# Side-chain edits in a minibinder against a cupin type-2 domain-containing protein

The target was a cupin type-2 domain-containing protein.

Target sequence: MYNEGIHLREGIFVSKFMVPPNHINFKAKKLFGEMGKIIDGAIAYIDLNGGGPTELHTHEHNHLFIVTKGEAKVLLADKEVIIRKDEAFLVEGKIPHSVWNNQDEETVMIGISIK

Starting binder sequence: MTEEQKNTVLAINASLRVLGKAGYVTPEQIKKLAEELIEDNKDDPELVESLKKMFKSVLKAISQ

Modelled complex:
Amino acid sequence: MYNEGIHLREGIFVSKFMVPPNHINFKAKKLFGEMGKIIDGAIAYIDLNGGGPTELHTHEHNHLFIVTKGEAKVLLADKEVIIRKDEAFLVEGKIPHSVWNNQDEETVMIGISIK
Amino acid sequence: MTEEQKNTVLAINASLRVLGKAGYVTPEQIKKLAEELIEDNKDDPELVESLKKMFKSVLKAISQ
């Protein structure tokens, strides 16, 4: 796996949309690769009832979520966090979580993996 | 510029403002990214101008 080797050479304006594993009605496109403490970043378009992952995992890196349109709900083990337009929330990777569209229209969210 | 290009520039703008203000990336790292993106897209003058304006704005915002 060569995440670190392609971050600045990939053509971010030509990247294709993809659906992450175990996500529903959720497509994402790479924004940038490795930069400082940033592992990567992607823009996600989350349709009605969309979100993921449906099977929760933990990992060492953290996720910063930024909502630019609409509203997202982050499900944590013991609570829910709502991220509204122009808000951001940092999820520690050791906490099992998923993120879901919290409105009846498309939500646009940026997801950033941070060391 | 295509709509996809415009959306990508806006998303990078939002990302870098949050990351820069939070200290996850430095102004120097942002400048390096700017140089690489502009060079990679040098054959598209409209995109280059949009990138230059965006990075100038981001660097100003995180310096405050």

All structures were computed models, and the binding outcomes drawn from them were predictions, not measurements.

## 1. Leu33→Phe

Leu33→Phe, in the binder's second helix, was predicted to boost binding greatly over the starting design. Leucine had touched the target's Met35, and phenylalanine kept that contact while reaching target Arg9, Ile12 and Phe32. The broader ring probably covered this largely nonpolar patch more fully. Elsewhere, binder Tyr24 gained a backbone-to-backbone hydrogen bond with target Lys37, and binder Leu37 met target Phe13. This mutant became the working design.

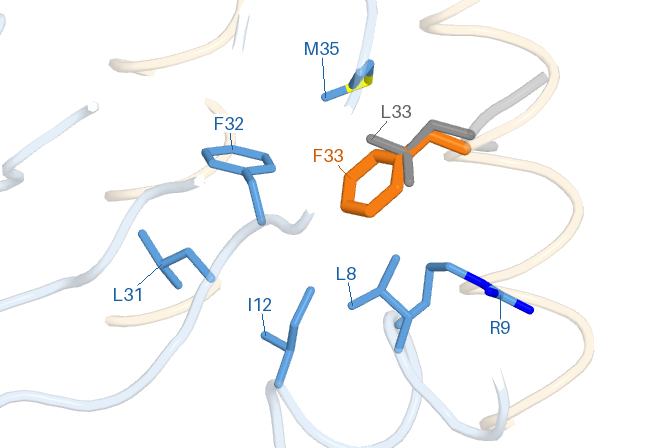
Leu33→Phe near target Arg9, Ile12, Phe32 and Met35, with the old side chain gray, the new one orange and target residues blue. Throughout, dashed lines are the polar contacts of just the one model drawn; the text follows the consensus of the predictions, so the two can differ.

## 2. Ser15→Val + Asp40→Asn

This mutant, edited in helices 1 and 2, scored far below the working design. Val15 retained serine's contact with target Phe32 and added Ile110 and Ile112, but binder Val18 and Leu19 lost target Ile66 and Ile112, respectively. Asn40 gave up aspartate's contact with target Glu10, and the salt bridge from binder Glu36 to target Arg9 disappeared. The branched valine may have displaced its neighbors, although either edit could have been responsible.

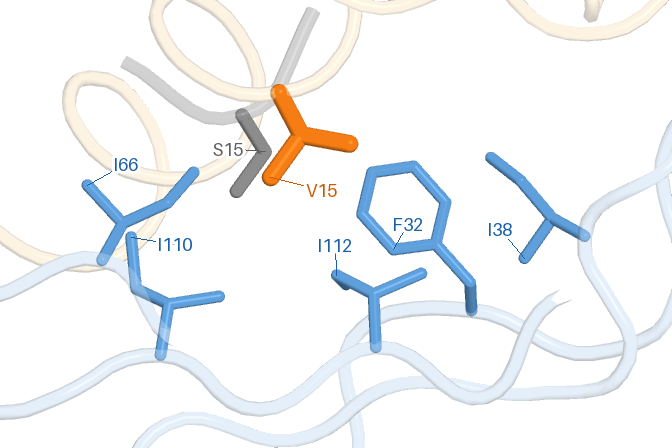
Ser15→Val beside target Phe32, Ile66, Ile110 and Ile112.

## 3. Glu4→Trp + Glu36→Gln

Replacing these two glutamates, in helices 1 and 2, made the design much less likely to bind, by the model. Glu4 had formed a salt bridge with target Lys29, and Glu36 another with target Arg9. The mutant could not be placed reliably on the target. Neither replacement carried a charge, so lost ion pairing was a plausible cause, but the two effects could not be separated here.

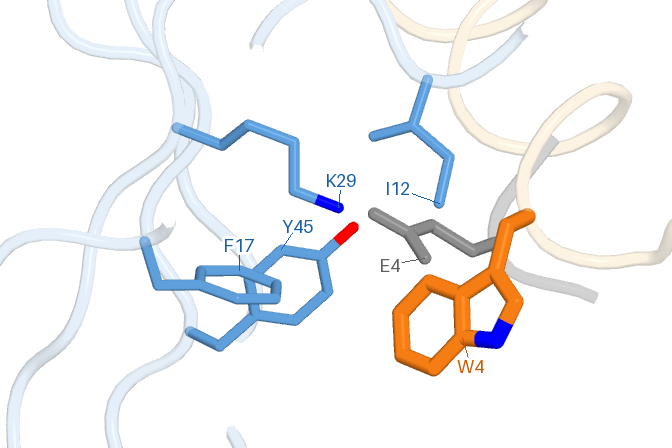
Glu4→Trp with target Ile12, Phe17, Lys29 and Tyr45.

## 4. Leu47→Tyr

In helix 3, Leu47→Tyr was computed to be unfavorable. Leucine had rested against target Phe13, whereas tyrosine found no lasting partner. The binder shifted, its Gln5 and Thr8 both left Phe13, and Thr8 lost its hydrogen bond to target Lys29. The longer, rigid side chain apparently fitted poorly among the binder residues gathered around that ring.

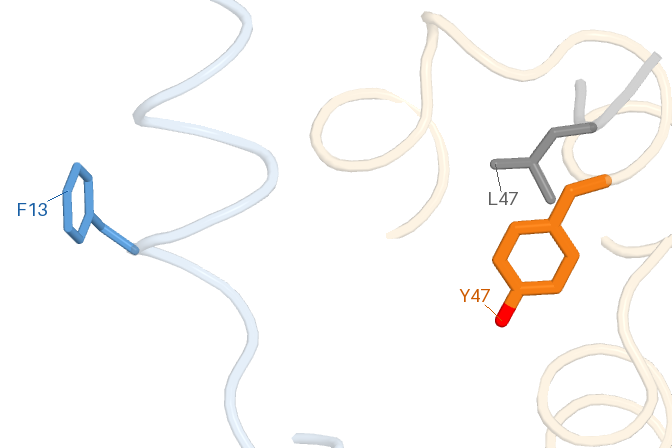
Leu47→Tyr next to target Phe13.

## 5. Tyr24→Asn

The loop edit Tyr24→Asn was predicted to diminish binding sharply. Tyrosine, sitting between the first two helices, had lain against target Lys37 and Ile114 while its backbone hydrogen-bonded to that of Lys37. No dependable complex emerged for the mutant. Asparagine could in principle make the same backbone bond, which suggested that the ring's packing helped hold the loop in place.

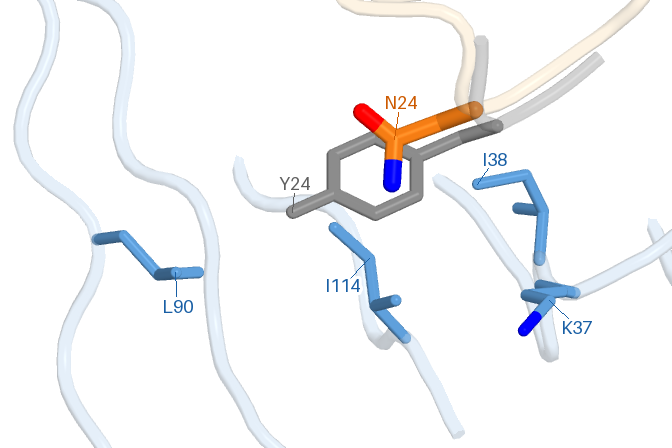
Tyr24→Asn among target Lys37, Ile38, Leu90 and Ile114.

## 6. Gln5→Phe

With Gln5→Phe, near the start of helix 1, the mutant was predicted to bind more weakly than the working design. Both side chains touched target Phe13, so the contacts did not explain the decline. Setting one aromatic ring beside another was not enough to bring a gain.

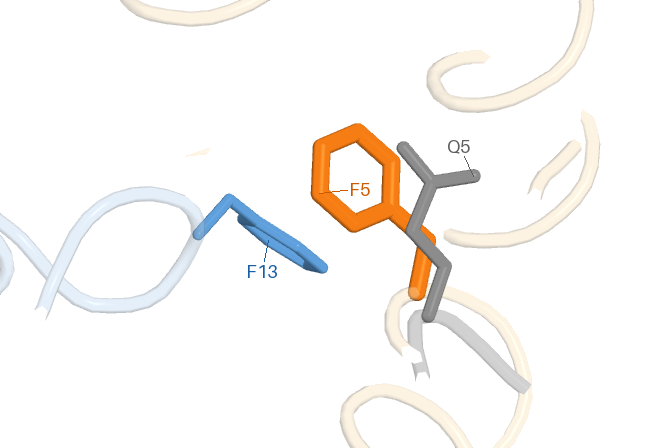
Gln5→Phe alongside target Phe13.

## 7. Ser15→Lys + Val18→Phe

These two helix 1 edits were together computed to be highly unfavorable. Ser15 had sat against target Phe32 and Val18 against target Ile66, but the mutant had no well-defined position on the target. Both edits added bulk, and lysine also brought a charge to a hydrophobic surface. Either crowding or burial of that charge could have accounted for the result.

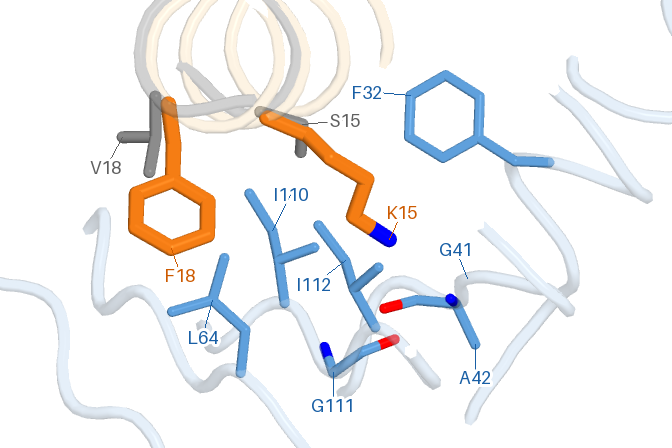
Ser15→Lys + Val18→Phe laid onto the earlier design's pose, near target Phe32, Leu64, Ile110 and Ile112.

## 8. Leu19→Phe

Leu19→Phe, late in helix 1, scored far below the working design. Leucine had nestled against target Ile38 and Ile112, and with phenylalanine the binder's placement became uncertain. Since both residues were hydrophobic, shape was the likelier problem: a flat ring may not have fitted the space that held a smaller, branched side chain.

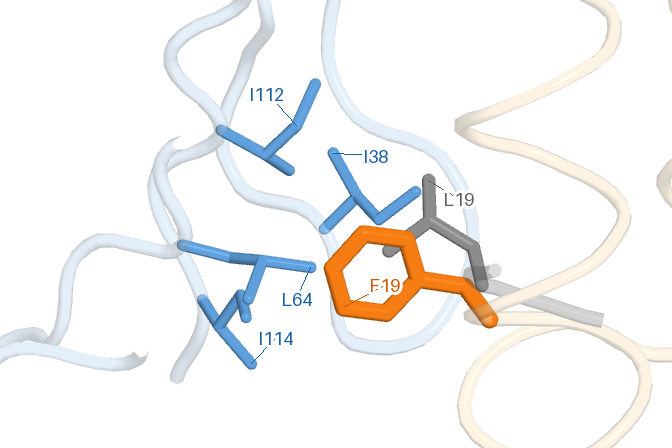
Leu19→Phe amid target Ile38, Leu64, Ile112 and Ile114.

## 9. Ile12→Val + Tyr24→Glu

By the model, this mutant was far less likely to bind. The binder's Ile12, in helix 1, had contacted target Phe32, and Tyr24 had joined the loop to target Lys37 and Ile114. The new complex was too uncertain to interpret. Both edits removed nonpolar surface, and the outcome resembled that of Tyr24→Asn, so the loss of tyrosine may have sufficed. The effect of Val12 alone remained unknown.

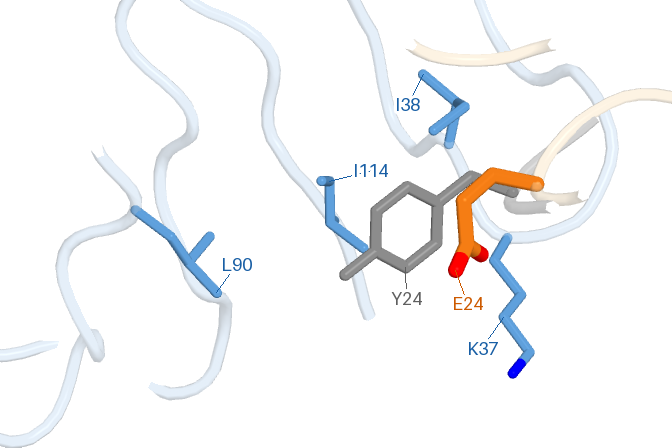
Tyr24→Glu with target Lys37, Ile38, Leu90 and Ile114.

## 10. Ser15→Trp

The single edit Ser15→Trp was predicted to diminish binding severely. The small serine had fitted against target Phe32, whereas tryptophan left the binder without a credible docked position. Together with the valine and lysine mutants, each of which carried a second edit, this suggested that the middle of helix 1 lay too close to the target's strands to accept more bulk at position 15.

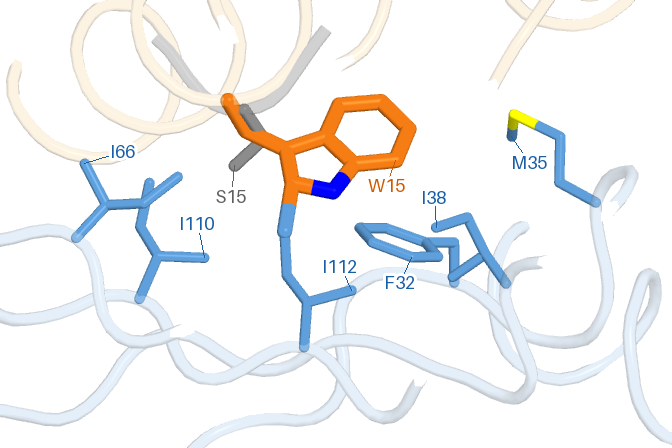
Ser15→Trp near target Phe32, Met35, Ile38, Ile66, Ile110 and Ile112.

## 11. Leu47→Phe

Leu47→Phe was computed to be strongly unfavorable. As with tyrosine, this helix 3 position lost its hold on target Phe13, as did binder Gln5 and Thr8, and the hydrogen bond from Thr8 to target Lys29 vanished. New contacts from binder Asn7 to target Tyr45 and from binder Leu16 to target Met35 did not compensate. The two mutants pointed to the aromatic ring, more than tyrosine's hydroxyl, as the likely difficulty.

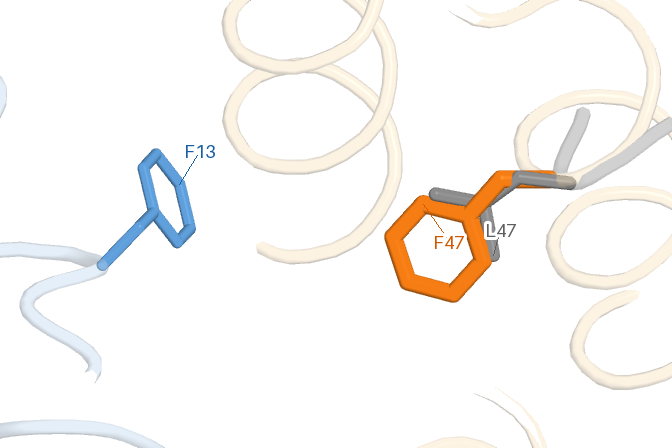
Leu47→Phe beside target Phe13.

## 12. Gln5→His

The Gln5→His mutant scored about level with the working design and was not carried forward. Histidine preserved glutamine's packing against target Phe13 and added a hydrogen bond to that residue's backbone. Such a bond replaces bonds to water, which may explain why it brought no clear benefit. Comparison with Gln5→Phe hinted that this position suited a polar side chain.

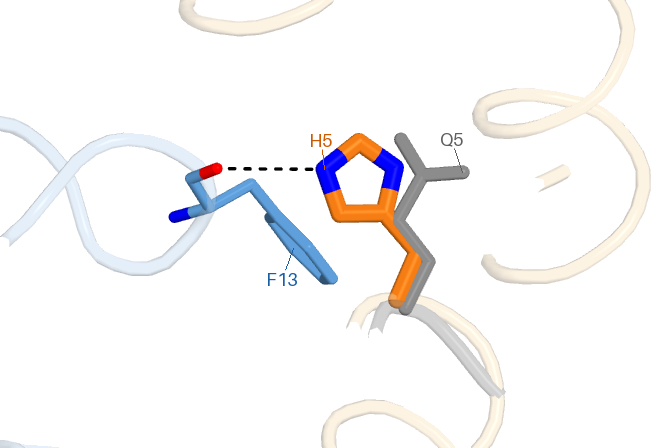
Gln5→His next to target Phe13.

## 13. Glu4→Val

With Glu4→Val, the design was predicted to bind much more weakly. Glutamate's salt bridge to target Lys29 was gone, and valine only grazed that lysine and target Phe13. Binder Phe33 also lost contact with target Ile12. A short, nonpolar side chain seemed to lack both the reach and the charge that served this end of helix 1.

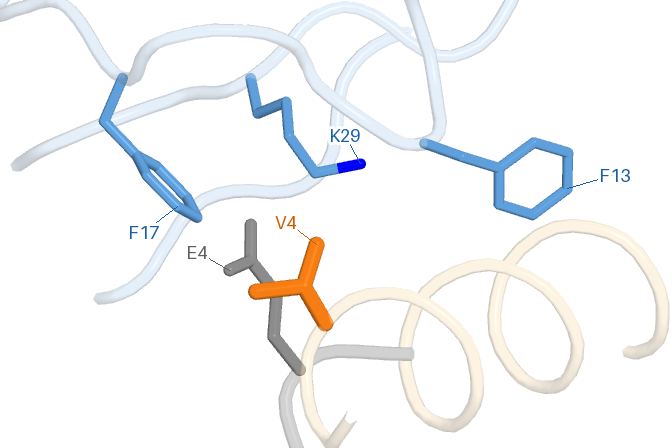
Glu4→Val with target Phe13, Phe17 and Lys29.

## 14. Ala14→Gly

Ala14→Gly, midway along helix 1, scored far below the working design. Alanine had only brushed target Ile66, Thr68 and Ile110, and glycine made no persistent contact. Nearby, binder Ile12 and Leu16 left target Phe32, while Leu16 met target Met35 and binder Leu19 met Phe32. Glycine's flexibility may have loosened the helix, giving one methyl group more importance than its light contacts implied.

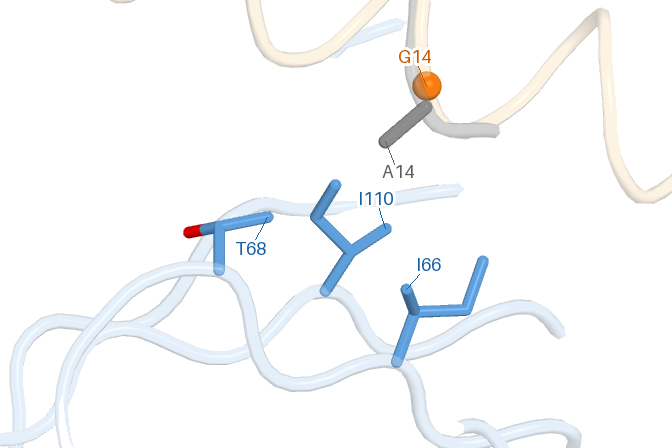
Ala14→Gly opposite target Ile66, Thr68 and Ile110.

## 15. Glu4→Trp

On its own, Glu4→Trp made the design much less likely to bind, by the model. The edit removed the charged partner of target Lys29, and no trustworthy arrangement of the complex was found. Glu36→Gln was therefore not needed for a decline like that of mutant 3. Because both valine and tryptophan fared badly, the missing carboxylate was a simpler explanation than size.

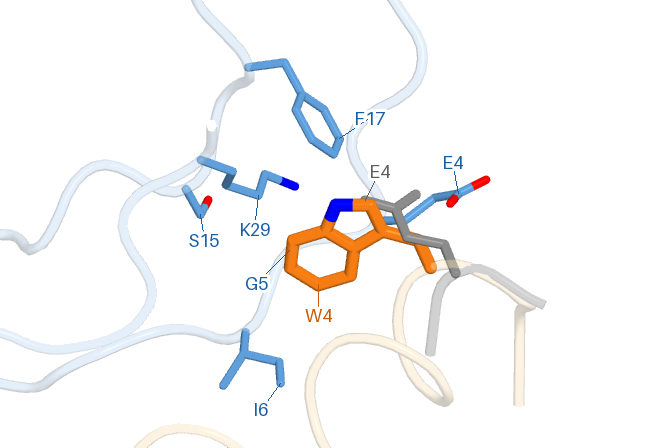
The binder's Glu4→Trp near target Ile6, Ser15, Phe17 and Lys29.

## 16. Leu37→Trp

In helix 2, Leu37→Trp was predicted to diminish binding greatly. Leucine had touched target Arg9 and Phe13, while tryptophan lay along Gly11, Ile12 and Phe13 of the same target loop. Binder Asn7 gained a hydrogen bond to target Tyr45, but binder Val9 and Leu51 lost Phe13, and binder Leu16 lost target Phe32. The large indole may have made its contacts at the expense of the surrounding fit.

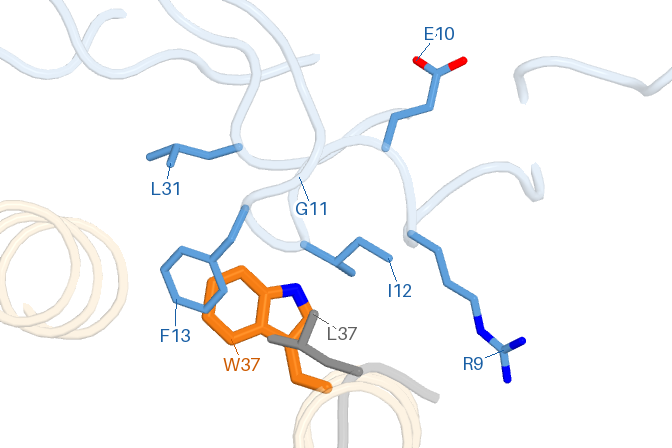
Leu37→Trp beside target Arg9, Gly11, Ile12 and Phe13.

## 17. Thr8→Asp + Asp40→Glu

This pair of edits was computed to be favorable, and the mutant became the working design, retaining Phe33. In helix 1, Thr8 had touched target Phe13 and hydrogen-bonded to target Lys29. Asp8 kept the Phe13 contact, added target Leu31 and formed a salt bridge with the lysine. In helix 2, Glu40 lost aspartate's contact with target Glu10 and found no regular substitute.

Binder Asn7, Leu16 and Leu19 gained target Tyr45, Met35 and Phe32, respectively, while binder Ile12 and Leu16 left Phe32 and binder Phe33 left target Ile12. The new salt bridge was a plausible source of the gain, but reduced repulsion from target Glu10 was also possible, and neither edit was tested alone.

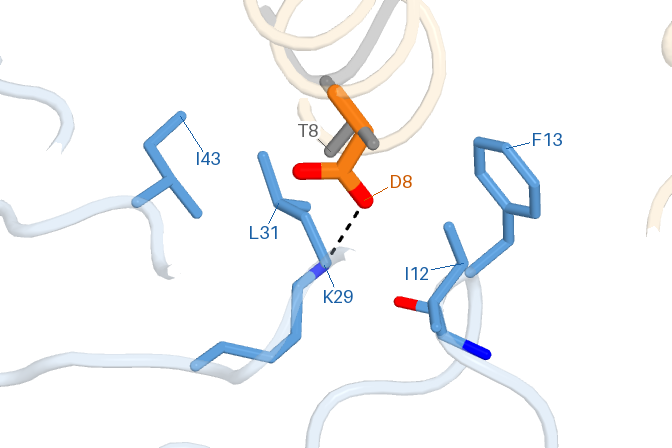
Thr8→Asp among target Phe13, Lys29, Leu31 and Ile43.

## 18. Asn41→Met

Asn41→Met, in helix 2, left predicted binding essentially unchanged. Methionine leaned on target Phe13 as asparagine had, and binder Asp8 lost its contact with target Leu31. The more hydrophobic side chain reached no new partner, and the working design kept Asn41.

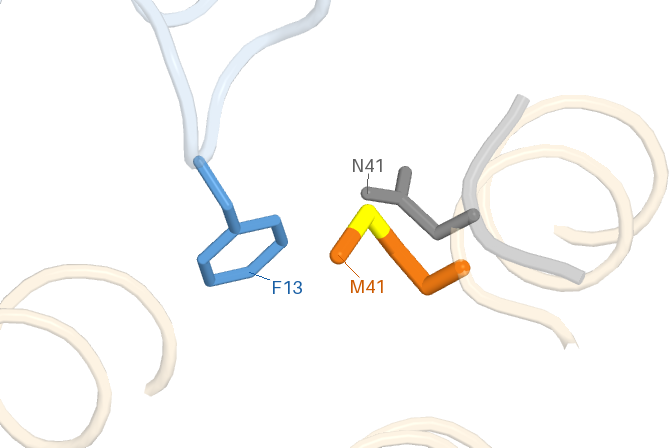
Asn41→Met alongside target Phe13.

## 19. Leu16→Phe

The Leu16→Phe mutant was predicted to bind more tightly and became the working design. At this helix 1 position leucine had touched target Met35, whereas phenylalanine spanned both Met35 and Phe32. Binder Asn7 also packed against target Tyr45 and binder Gln29 against Met35, although binder Val9 and Leu51 lost target Phe13. Aromatic rings pack well with other rings and with methionine sulfur, which probably suited this patch.

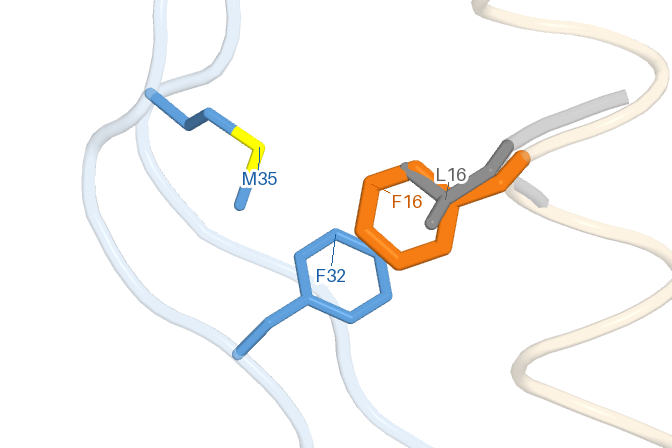
Leu16→Phe with target Phe32 and Met35.

## The resulting design

The best design overall carried Thr8→Asp + Leu16→Phe + Leu33→Phe + Asp40→Glu. It scored far above the starting design, and its interface was predicted with confidence.

Final binder sequence: MTEEQKNDVLAINASFRVLGKAGYVTPEQIKKFAEELIEENKDDPELVESLKKMFKSVLKAISQ

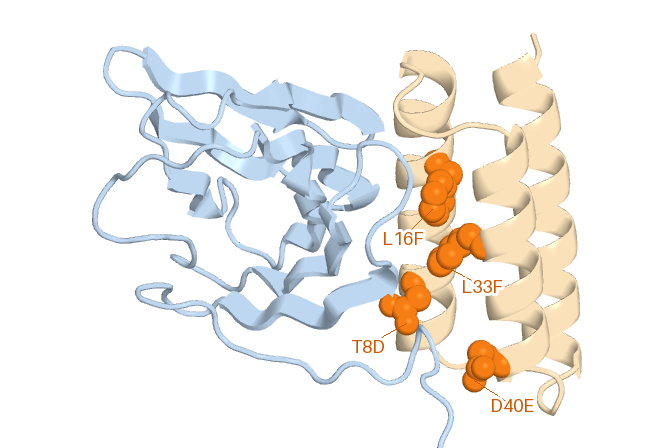
The whole final complex, with the target pale blue, the binder pale orange and the side chains that differ from the start as orange spheres.

## What the predictions favored against this target

The predictions favored a helix laid closely across the target's hydrophobic strands. Binder Ala11 met target Ile43 and Ile110, binder Ile12 met target Phe13 and Leu31, and binder Val18 and Leu19 covered target Ile66, Ile38 and Ile112. Between them, alanine at position 14 and a small residue at 15 appeared to preserve the fit.

Aromatic side chains were favored at particular binder sites: phenylalanine at 16 and 33, against target Phe32 and Met35, and tyrosine at 24, against target Lys37, Ile38 and Ile114. Target Lys29 was best matched by acidic residues at binder positions 4 and 8, with firmer evidence for Glu4. Around target Phe13, the models preferred leucine at binder positions 37 and 47 and a polar residue at 5.

The changes to avoid, by these predictions, were removing the charge at 4 or the ring at 24, placing glycine at 14, enlarging 15, and putting aromatic residues in place of the leucines at 19, 37 or 47.